# Nanobody variants against a Collinsella multidrug transporter

The target is a multidrug transporter from Collinsella, possibly one domain of it: MGEVTESDWKLFKELLPKWQESYMEMLIGQYIEILNGGSEASSRFWALEERINRDKLSSGVLVNDIRRSTMRYEIANLLSDNVITLDDLDGFTEDINGYARRCIGRQER

The starting nanobody, numbered sequentially rather than by an antibody scheme: QLQLVESGGGLVQAGGSMRLSCAASRNVINYTLGWHRQAPGKQRELVAKIFPGSITYADSVKGRFTISRDNTKNTVYLQMNSLKVEDTAVYYCAATRLLNGKTYWGQGTQVTVSS

Folding the sequences together gives this model.
Amino acid sequence: MGEVTESDWKLFKELLPKWQESYMEMLIGQYIEILNGGSEASSRFWALEERINRDKLSSGVLVNDIRRSTMRYEIANLLSDNVITLDDLDGFTEDINGYARRCIGRQER
Amino acid sequence: QLQLVESGGGLVQAGGSMRLSCAASRNVINYTLGWHRQAPGKQRELVAKIFPGSITYADSVKGRFTISRDNTKNTVYLQMNSLKVEDTAVYYCAATRLLNGKTYWGQGTQVTVSS
Repeated sequence: MGEVTESDWKLFKELLPKWQESYMEMLIGQYIEILNGGSEASSRFWALEERINRDKLSSGVLVNDIRRSTMRYEIANLLSDNVITLDDLDGFTEDINGYARRCIGRQER
Repeated sequence: QLQLVESGGGLVQAGGSMRLSCAASRNVINYTLGWHRQAPGKQRELVAKIFPGSITYADSVKGRFTISRDNTKNTVYLQMNSLKVEDTAVYYCAATRLLNGKTYWGQGTQVTVSS
């Protein structure tokens, strides 16, 4: 697999923070639903703690050493975690879009 | 591209009930999903929208309509009760991407309320 193009890499670095912020807005909404639920207060408290502990490890939240050489792997994780969809990759080259389509195909079968 | 397909429309007597469904072609967990309607000669107006932790209704339908979503089926519903003749319109499903505000629309389903 060849190295990703300079244009794809620059676009990825620009978009990743925006994708993660949007994903975290969705997470905040889900936490609000947990807290407004009908269960006991203690159950809601501990459900929130469990969700945050799990979600902080998601590719939509956790930022690690992001490199051009691992960009495809990170895109695969973002797709797997439902942080992004294929539509979010419109601006990327066919190299990236073809890779993403193969990732989605593997996840569903 | 994201596609939305509405179902459930038709003819109903005033005072009756109807449930609309809208299925998305892919995962929409990060979208605001909603229903808009357009009566003949009028502009399209928001009926209801839903995002995690947030539901909004137009004043004219509050208390009568209920929006809900099933994220595992990528589907949004509109339960319409106590229907009035003025609810007659084409109802459109909408999905708006929070990231960029882009809205995808369904083809619409006709709801006709007869007196």

The structures and binding effects below are a prediction model's presumably reasonable guesses, and none of them has been measured.

1. Y31K, in the nanobody's CDR1, is predicted to strengthen binding over the starting design. Tyr31 only grazes target Thr85, whereas the lysine hydrogen bonds to that threonine and forms a salt bridge with target Asp87. Putting a positive charge beside an acidic residue is the likely benefit. The rest of the loop adjusts too: binder Ile29 leaves target Met26, and binder Asn30 loses its hydrogen bond to the backbone of target Asn82, while binder Asn27 gains one to that residue's side chain. This variant becomes the current lead.

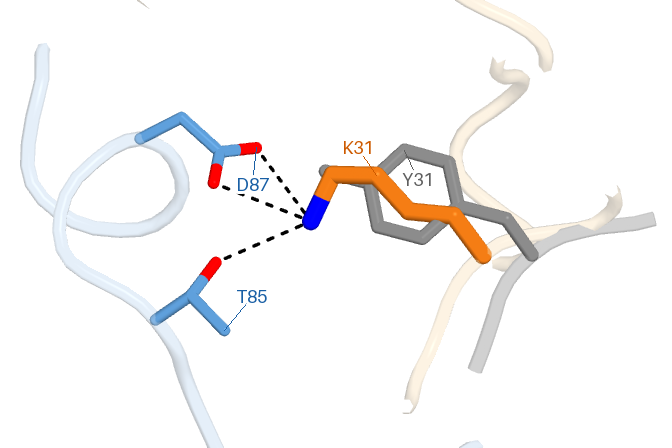
Y31K beside target Thr85 and Asp87, with the old side chain in gray, the new one in orange and target residues in blue. In every panel, a dashed line is a polar contact in that particular model; the text counts only contacts that most of the models share.

2. With N30D, also in CDR1, predicted binding is much weaker. In the current lead, binder Asn30 hydrogen bonds to target Asp88. Aspartate has nearly the same shape, but it gives up the amide donor and would face that carboxylate with a negative charge of its own. Repulsion is a plausible cause, though the variant has no reliable modelled complex to confirm it.

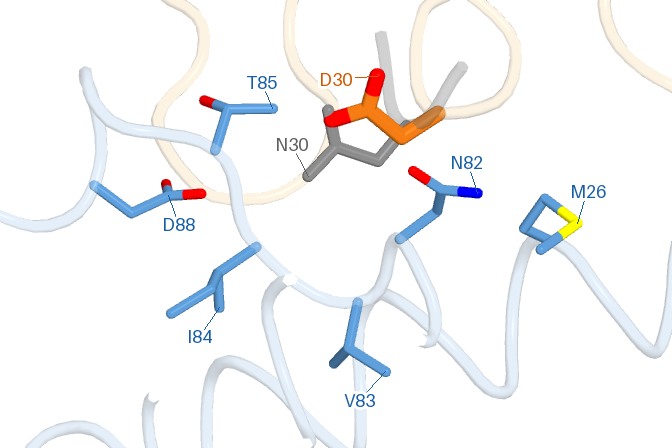
N30D with target Met26, Asn82, Val83, Ile84, Thr85 and Asp88.

3. The CDR1 variant N27L is predicted to bind worse. Binder Asn27 hydrogen bonds to target Asn82 and rests against target Thr85. Leucine cannot make that bond and only brushes both residues, which suggests that this polar spot suits an amide better. New contacts elsewhere, including binder Ile29 on target Met26, apparently do not compensate, so Asn27 stays.

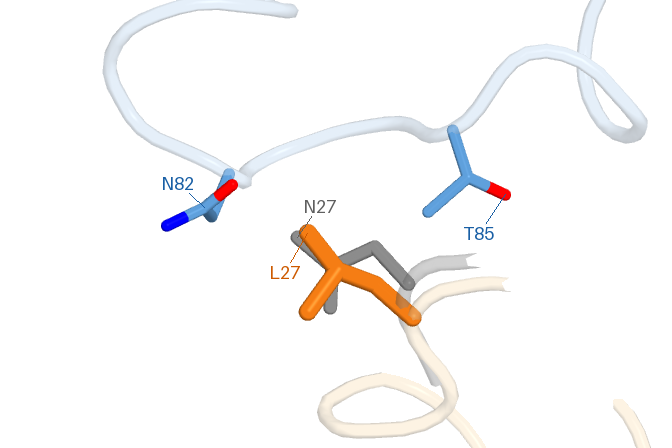
N27L next to target Asn82 and Thr85.

4. In CDR2, G53S is predicted to weaken binding greatly. Binder Gly53 hydrogen bonds through its backbone to target Glu33, on a helix. The serine variant cannot be placed on the target with confidence. Glycine fits tight spaces and allows backbone angles that other residues resist, and either property could be why even a small side chain is costly here.

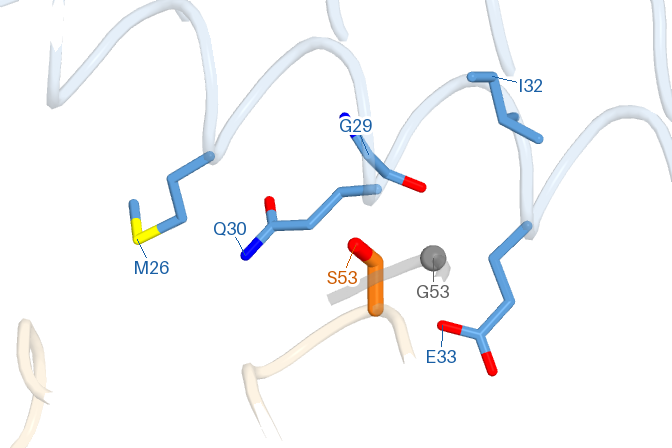
G53S with target Met26, Gly29, Gln30, Ile32 and Glu33.

5. G53P, at the same position, also gives much weaker predicted binding. Proline restricts the backbone, adds a ring and removes the amide hydrogen, any of which could disturb the approach that glycine makes to target Glu33. No dependable complex emerges, but together with serine this points to a need for glycine, which is kept.

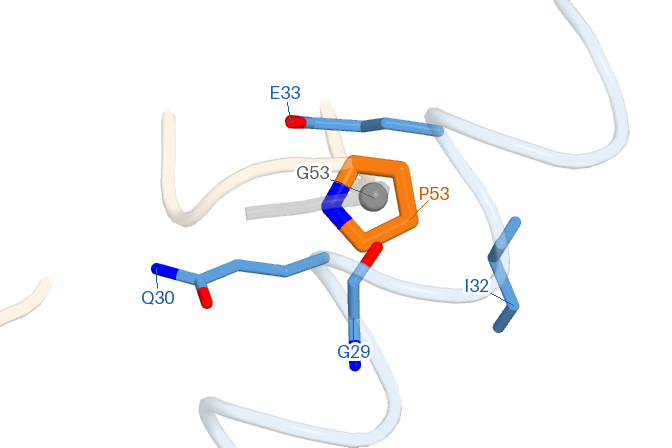
G53P laid onto the earlier design's pose, near target Gly29, Gln30, Ile32 and Glu33.

6. The neighboring CDR2 substitution P52A is predicted to weaken binding sharply. Binder Pro52 lies against Gly29 and Gln30 of the target helix, where the glycine leaves room for a ring to sit close. Alanine offers less surface and makes the loop more flexible. Both may matter, although the variant's position is too uncertain to tell.

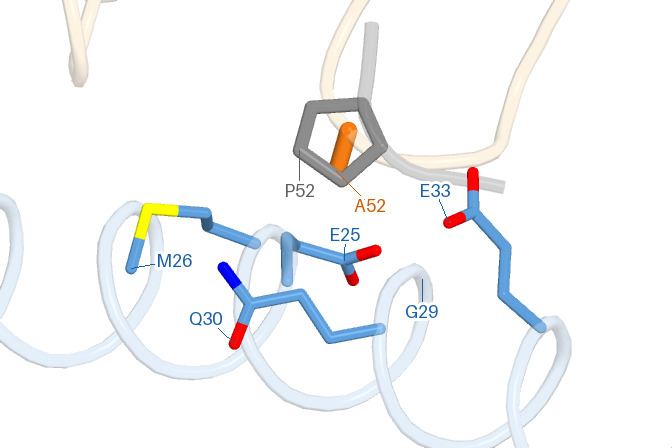
P52A with target Glu25, Met26, Gly29, Gln30 and Glu33.

7. Back in CDR1, the N30Q variant is predicted to bind better. Binder Asn30 bonds to target Asp88, but glutamine, longer by a methylene, finds different partners on the target. It hydrogen bonds to Ser22 and to the backbone of Tyr23, Asn82 and Val83, and it nestles against Tyr23 and Met26. The extra reach seems to let a neutral amide bridge the target's helix and loop. Binder Arg26 also gains a salt bridge with target Asp87, while binder Asn27 loses its contacts. N30Q joins Y31K in the current lead.

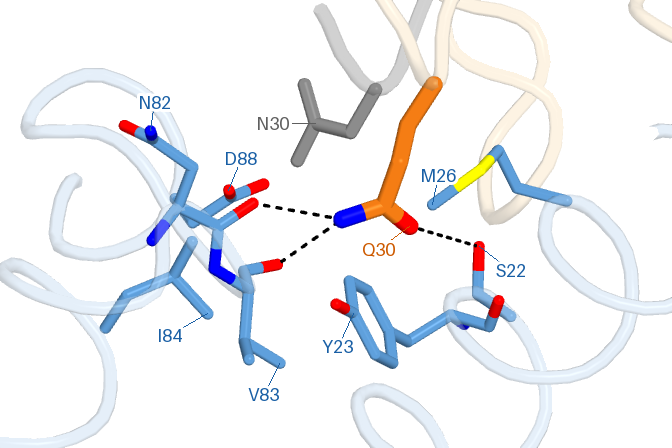
N30Q among target Ser22, Tyr23, Met26, Asn82, Val83 and Asp88.

8. Predicted binding is far weaker with P52R in CDR2. The compact binder proline sits against target Gly29, and a long, charged arginine is probably hard to fit there. The model finds no convincing arrangement for this variant. Since both a smaller and a larger residue fare badly, proline's shape or rigidity is likely what counts.

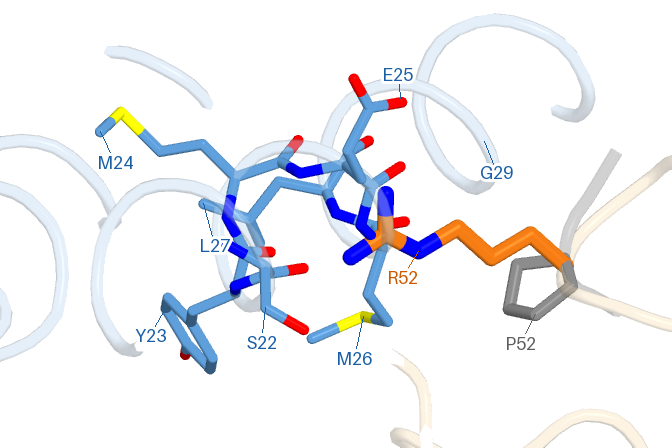
P52R laid onto the earlier design's pose, with target Ser22, Tyr23, Glu25, Met26 and Gly29.

9. Q30V in CDR1 and K102R in CDR3, made together, are predicted to weaken binding severely. Valine is short and branched, and it cannot reproduce the hydrogen bonds from binder Gln30 to the target backbone. Binder Lys102 only skims target Asp90, and arginine preserves its charge. That makes Q30V the likelier culprit, but neither substitution is tested alone and the variant's contacts cannot be trusted. Both are dropped.

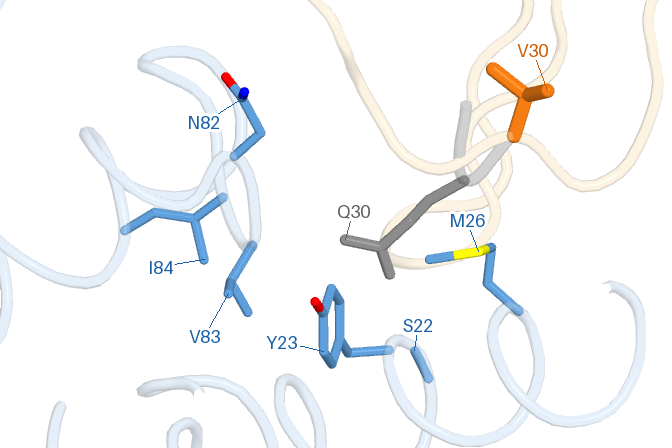
Q30V with target Ser22, Tyr23, Met26, Asn82, Val83 and Ile84.

10. Combining K31Y in CDR1 with L99F in CDR3 gives stronger predicted binding. Binder Leu99 touches target Lys18, while the larger phenylalanine also reaches target Trp19 and Asp88. By this stage binder Lys31 has lost its salt bridge and hardly meets target Thr85, so returning to tyrosine, which lightly touches target Thr85 and Asp87, may cost little. Binder Arg97 also picks up a hydrogen bond to the backbone of target Val83. Broader aromatic packing is a plausible explanation, though the two effects cannot be separated. The current lead now differs from the start by N30Q and L99F.

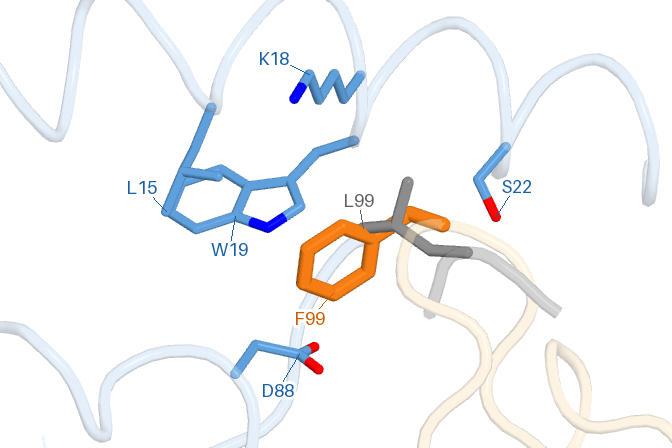
L99F with target Leu15, Lys18, Trp19, Ser22 and Asp88.

11. L98Q, in CDR3, leaves predicted binding about the same. Binder Leu98 leans on target Ser22 and Glu25, and glutamine makes only glancing contact with them. Both partners are polar, so the leucine's hydrophobic surface may contribute little in the first place. With no clear gain, the current lead keeps Leu98.

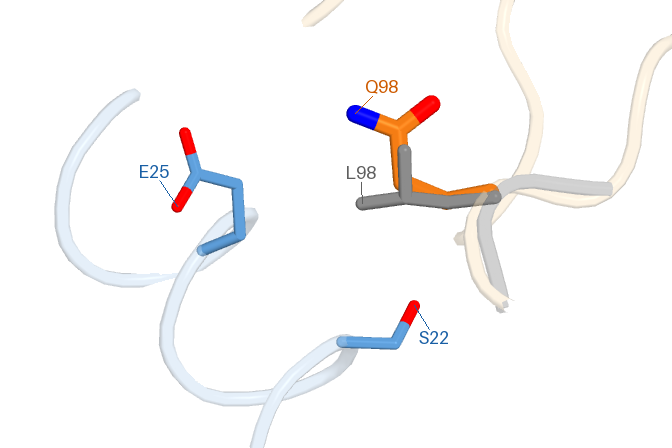
L98Q beside target Ser22 and Glu25.

12. The CDR3 substitution R97K is predicted to weaken binding. Binder Arg97 forms a salt bridge with target Asp88 and hydrogen bonds to target Ser22 and the backbone of target Val83. Lysine keeps the salt bridge but trades those hydrogen bonds for one to target Thr85. Charge alone therefore seems insufficient: arginine's broad guanidinium group can span partners that lysine's compact tip misses. The backbone bond from binder Leu2 to target Asp87 also disappears, and Arg97 is retained.

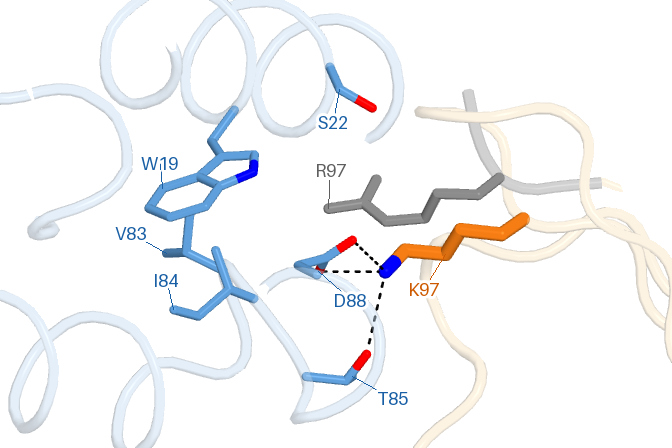
R97K with target Trp19, Ser22, Val83, Ile84, Thr85 and Asp88.

13. With Q30Y in CDR1, the nanobody is predicted to bind much worse. Like glutamine, tyrosine lies against target Tyr23 and Met26 and bonds to the backbone of target Asn82, a residue it now also presses against. However, the hydrogen bonds to the backbone of target Tyr23 and Val83 are gone. The site appears to reward a well-placed amide, able to both donate and accept, more than added bulk. Binder Gln30 stays.

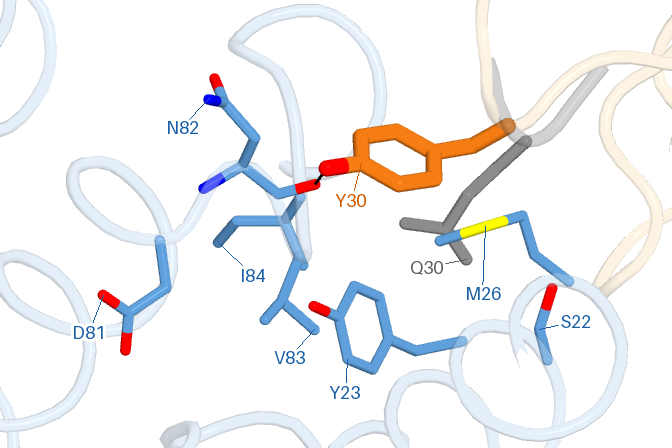
Q30Y among target Ser22, Tyr23, Met26, Asp81, Asn82 and Val83.

14. Pairing Y31N in CDR1 with R97H in CDR3 makes predicted binding far weaker. Binder Tyr31 has only marginal contact with target Thr85 and Asp87, whereas binder Arg97 links target Ser22, Val83 and Asp88. Histidine is shorter and mostly neutral, so it would probably struggle to do the same. That fits the lysine result, but no credible complex is obtained and Y31N may share the blame. Neither is carried forward.

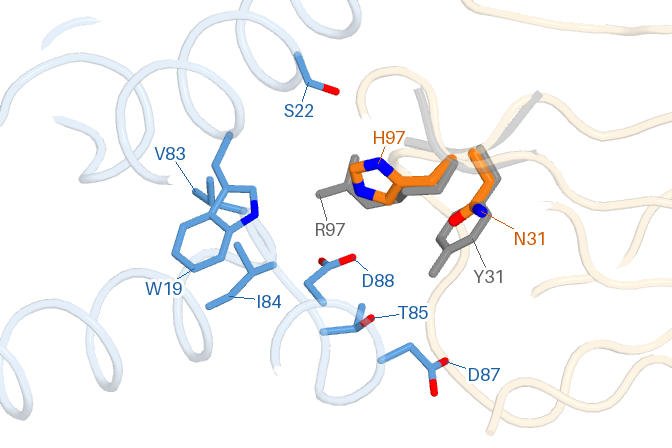
R97H and Y31N laid onto the earlier design's pose, with target Ser22, Val83, Thr85, Asp87 and Asp88.

15. F99Y, in CDR3, is predicted to strengthen binding. Tyrosine preserves the phenylalanine ring's contacts with target Lys18, Trp19 and Asp88 and adds a hydrogen bond to that tryptophan. The side chains differ only by a hydroxyl, so the gain plausibly comes from finding a polar partner without giving up any packing. The current lead now carries Gln30 and Tyr99.

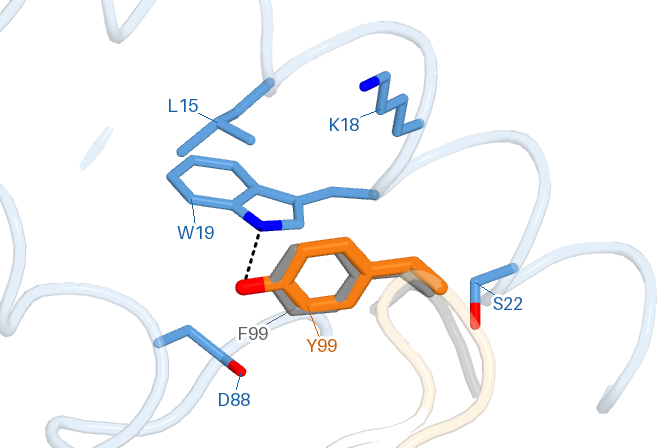
F99Y with target Leu15, Lys18, Trp19, Ser22 and Asp88.

16. Predicted binding is essentially unchanged by L98S in CDR3. Serine replaces the leucine's packing against target Ser22 and Glu25 with a hydrogen bond to the former. Elsewhere, binder Pro52, Gly53 and Tyr99 gain contacts, while binder Gln30 loses those with target Met26 and Asn82. These shifts may cancel out, and as with glutamine, position 98 looks tolerant. Leu98 remains in the current lead.

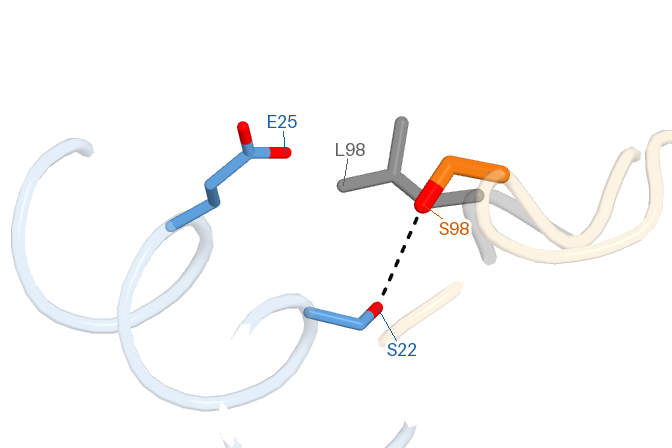
L98S beside target Ser22 and Glu25.

17. The CDR3 variant Y99I is predicted to bind far worse. Isoleucine still meets target Lys18 and Trp19, but it loses the tyrosine's hydrogen bond to Trp19 and its contact with target Asp88. Nearby, binder Arg97 no longer bonds to target Ser22. A branched aliphatic side chain seems too short to cover this patch, consistent with the limited reach of the original leucine. Tyr99 is kept.

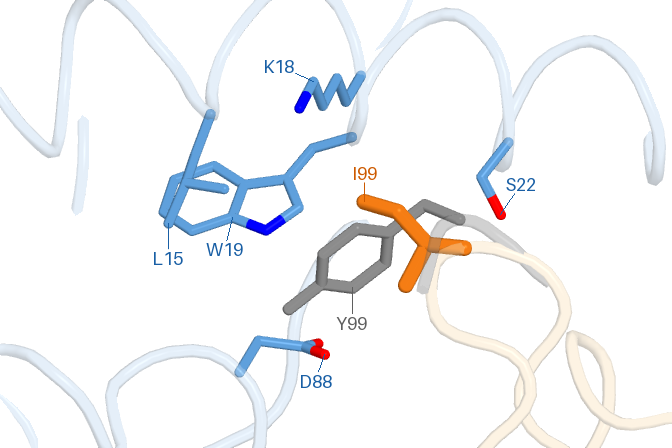
Y99I with target Leu15, Lys18, Trp19, Ser22 and Asp88.

The best design overall is variant 15, which differs from the start by N30Q and L99Y. Its modelled interface is confident, and it is predicted to bind far better than the starting nanobody.

Its sequence is: QLQLVESGGGLVQAGGSMRLSCAASRNVIQYTLGWHRQAPGKQRELVAKIFPGSITYADSVKGRFTISRDNTKNTVYLQMNSLKVEDTAVYYCAATRLYNGKTYWGQGTQVTVSS

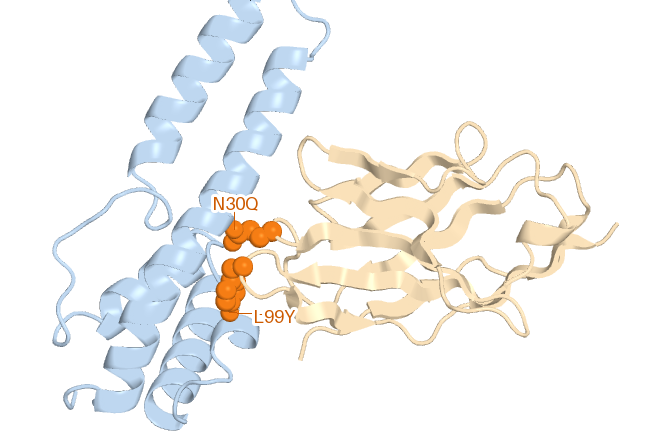
The whole final complex, with the target in pale blue, the binder in pale orange and the side chains that differ from the start as orange spheres.

For this target, the predictions favor an interface built around binder positions 30, 97 and 99. Position 30 does best with glutamine, whose neutral amide reaches the target backbone at Tyr23, Asn82 and Val83. Position 97 favors arginine, which pairs with target Asp88 while bonding to target Ser22 and Val83. Position 99 favors an aromatic ring against target Lys18, Trp19 and Asp88, preferably tyrosine for its hydrogen bond to the tryptophan. In CDR2, the predictions strongly favor keeping Pro52 and Gly53, which lie close to the target helix at Gly29 and Glu33.

Around that core, positive side chains appear to suit the target's acidic stretch, with binder Arg26 and Lys102 modelled in salt bridges to target Asp87 and Asp90, respectively. Lysine at binder position 31 helps in the starting background, though the best design does without it. Position 98 is the most forgiving one tested, accepting leucine, glutamine or serine.

The predictions argue against aspartate or tyrosine at binder position 30, lysine at 97, isoleucine at 99, leucine at 27 and changes to the Pro52–Gly53 pair. Valine at 30 and histidine at 97 are also suspect, although each appears only alongside another substitution.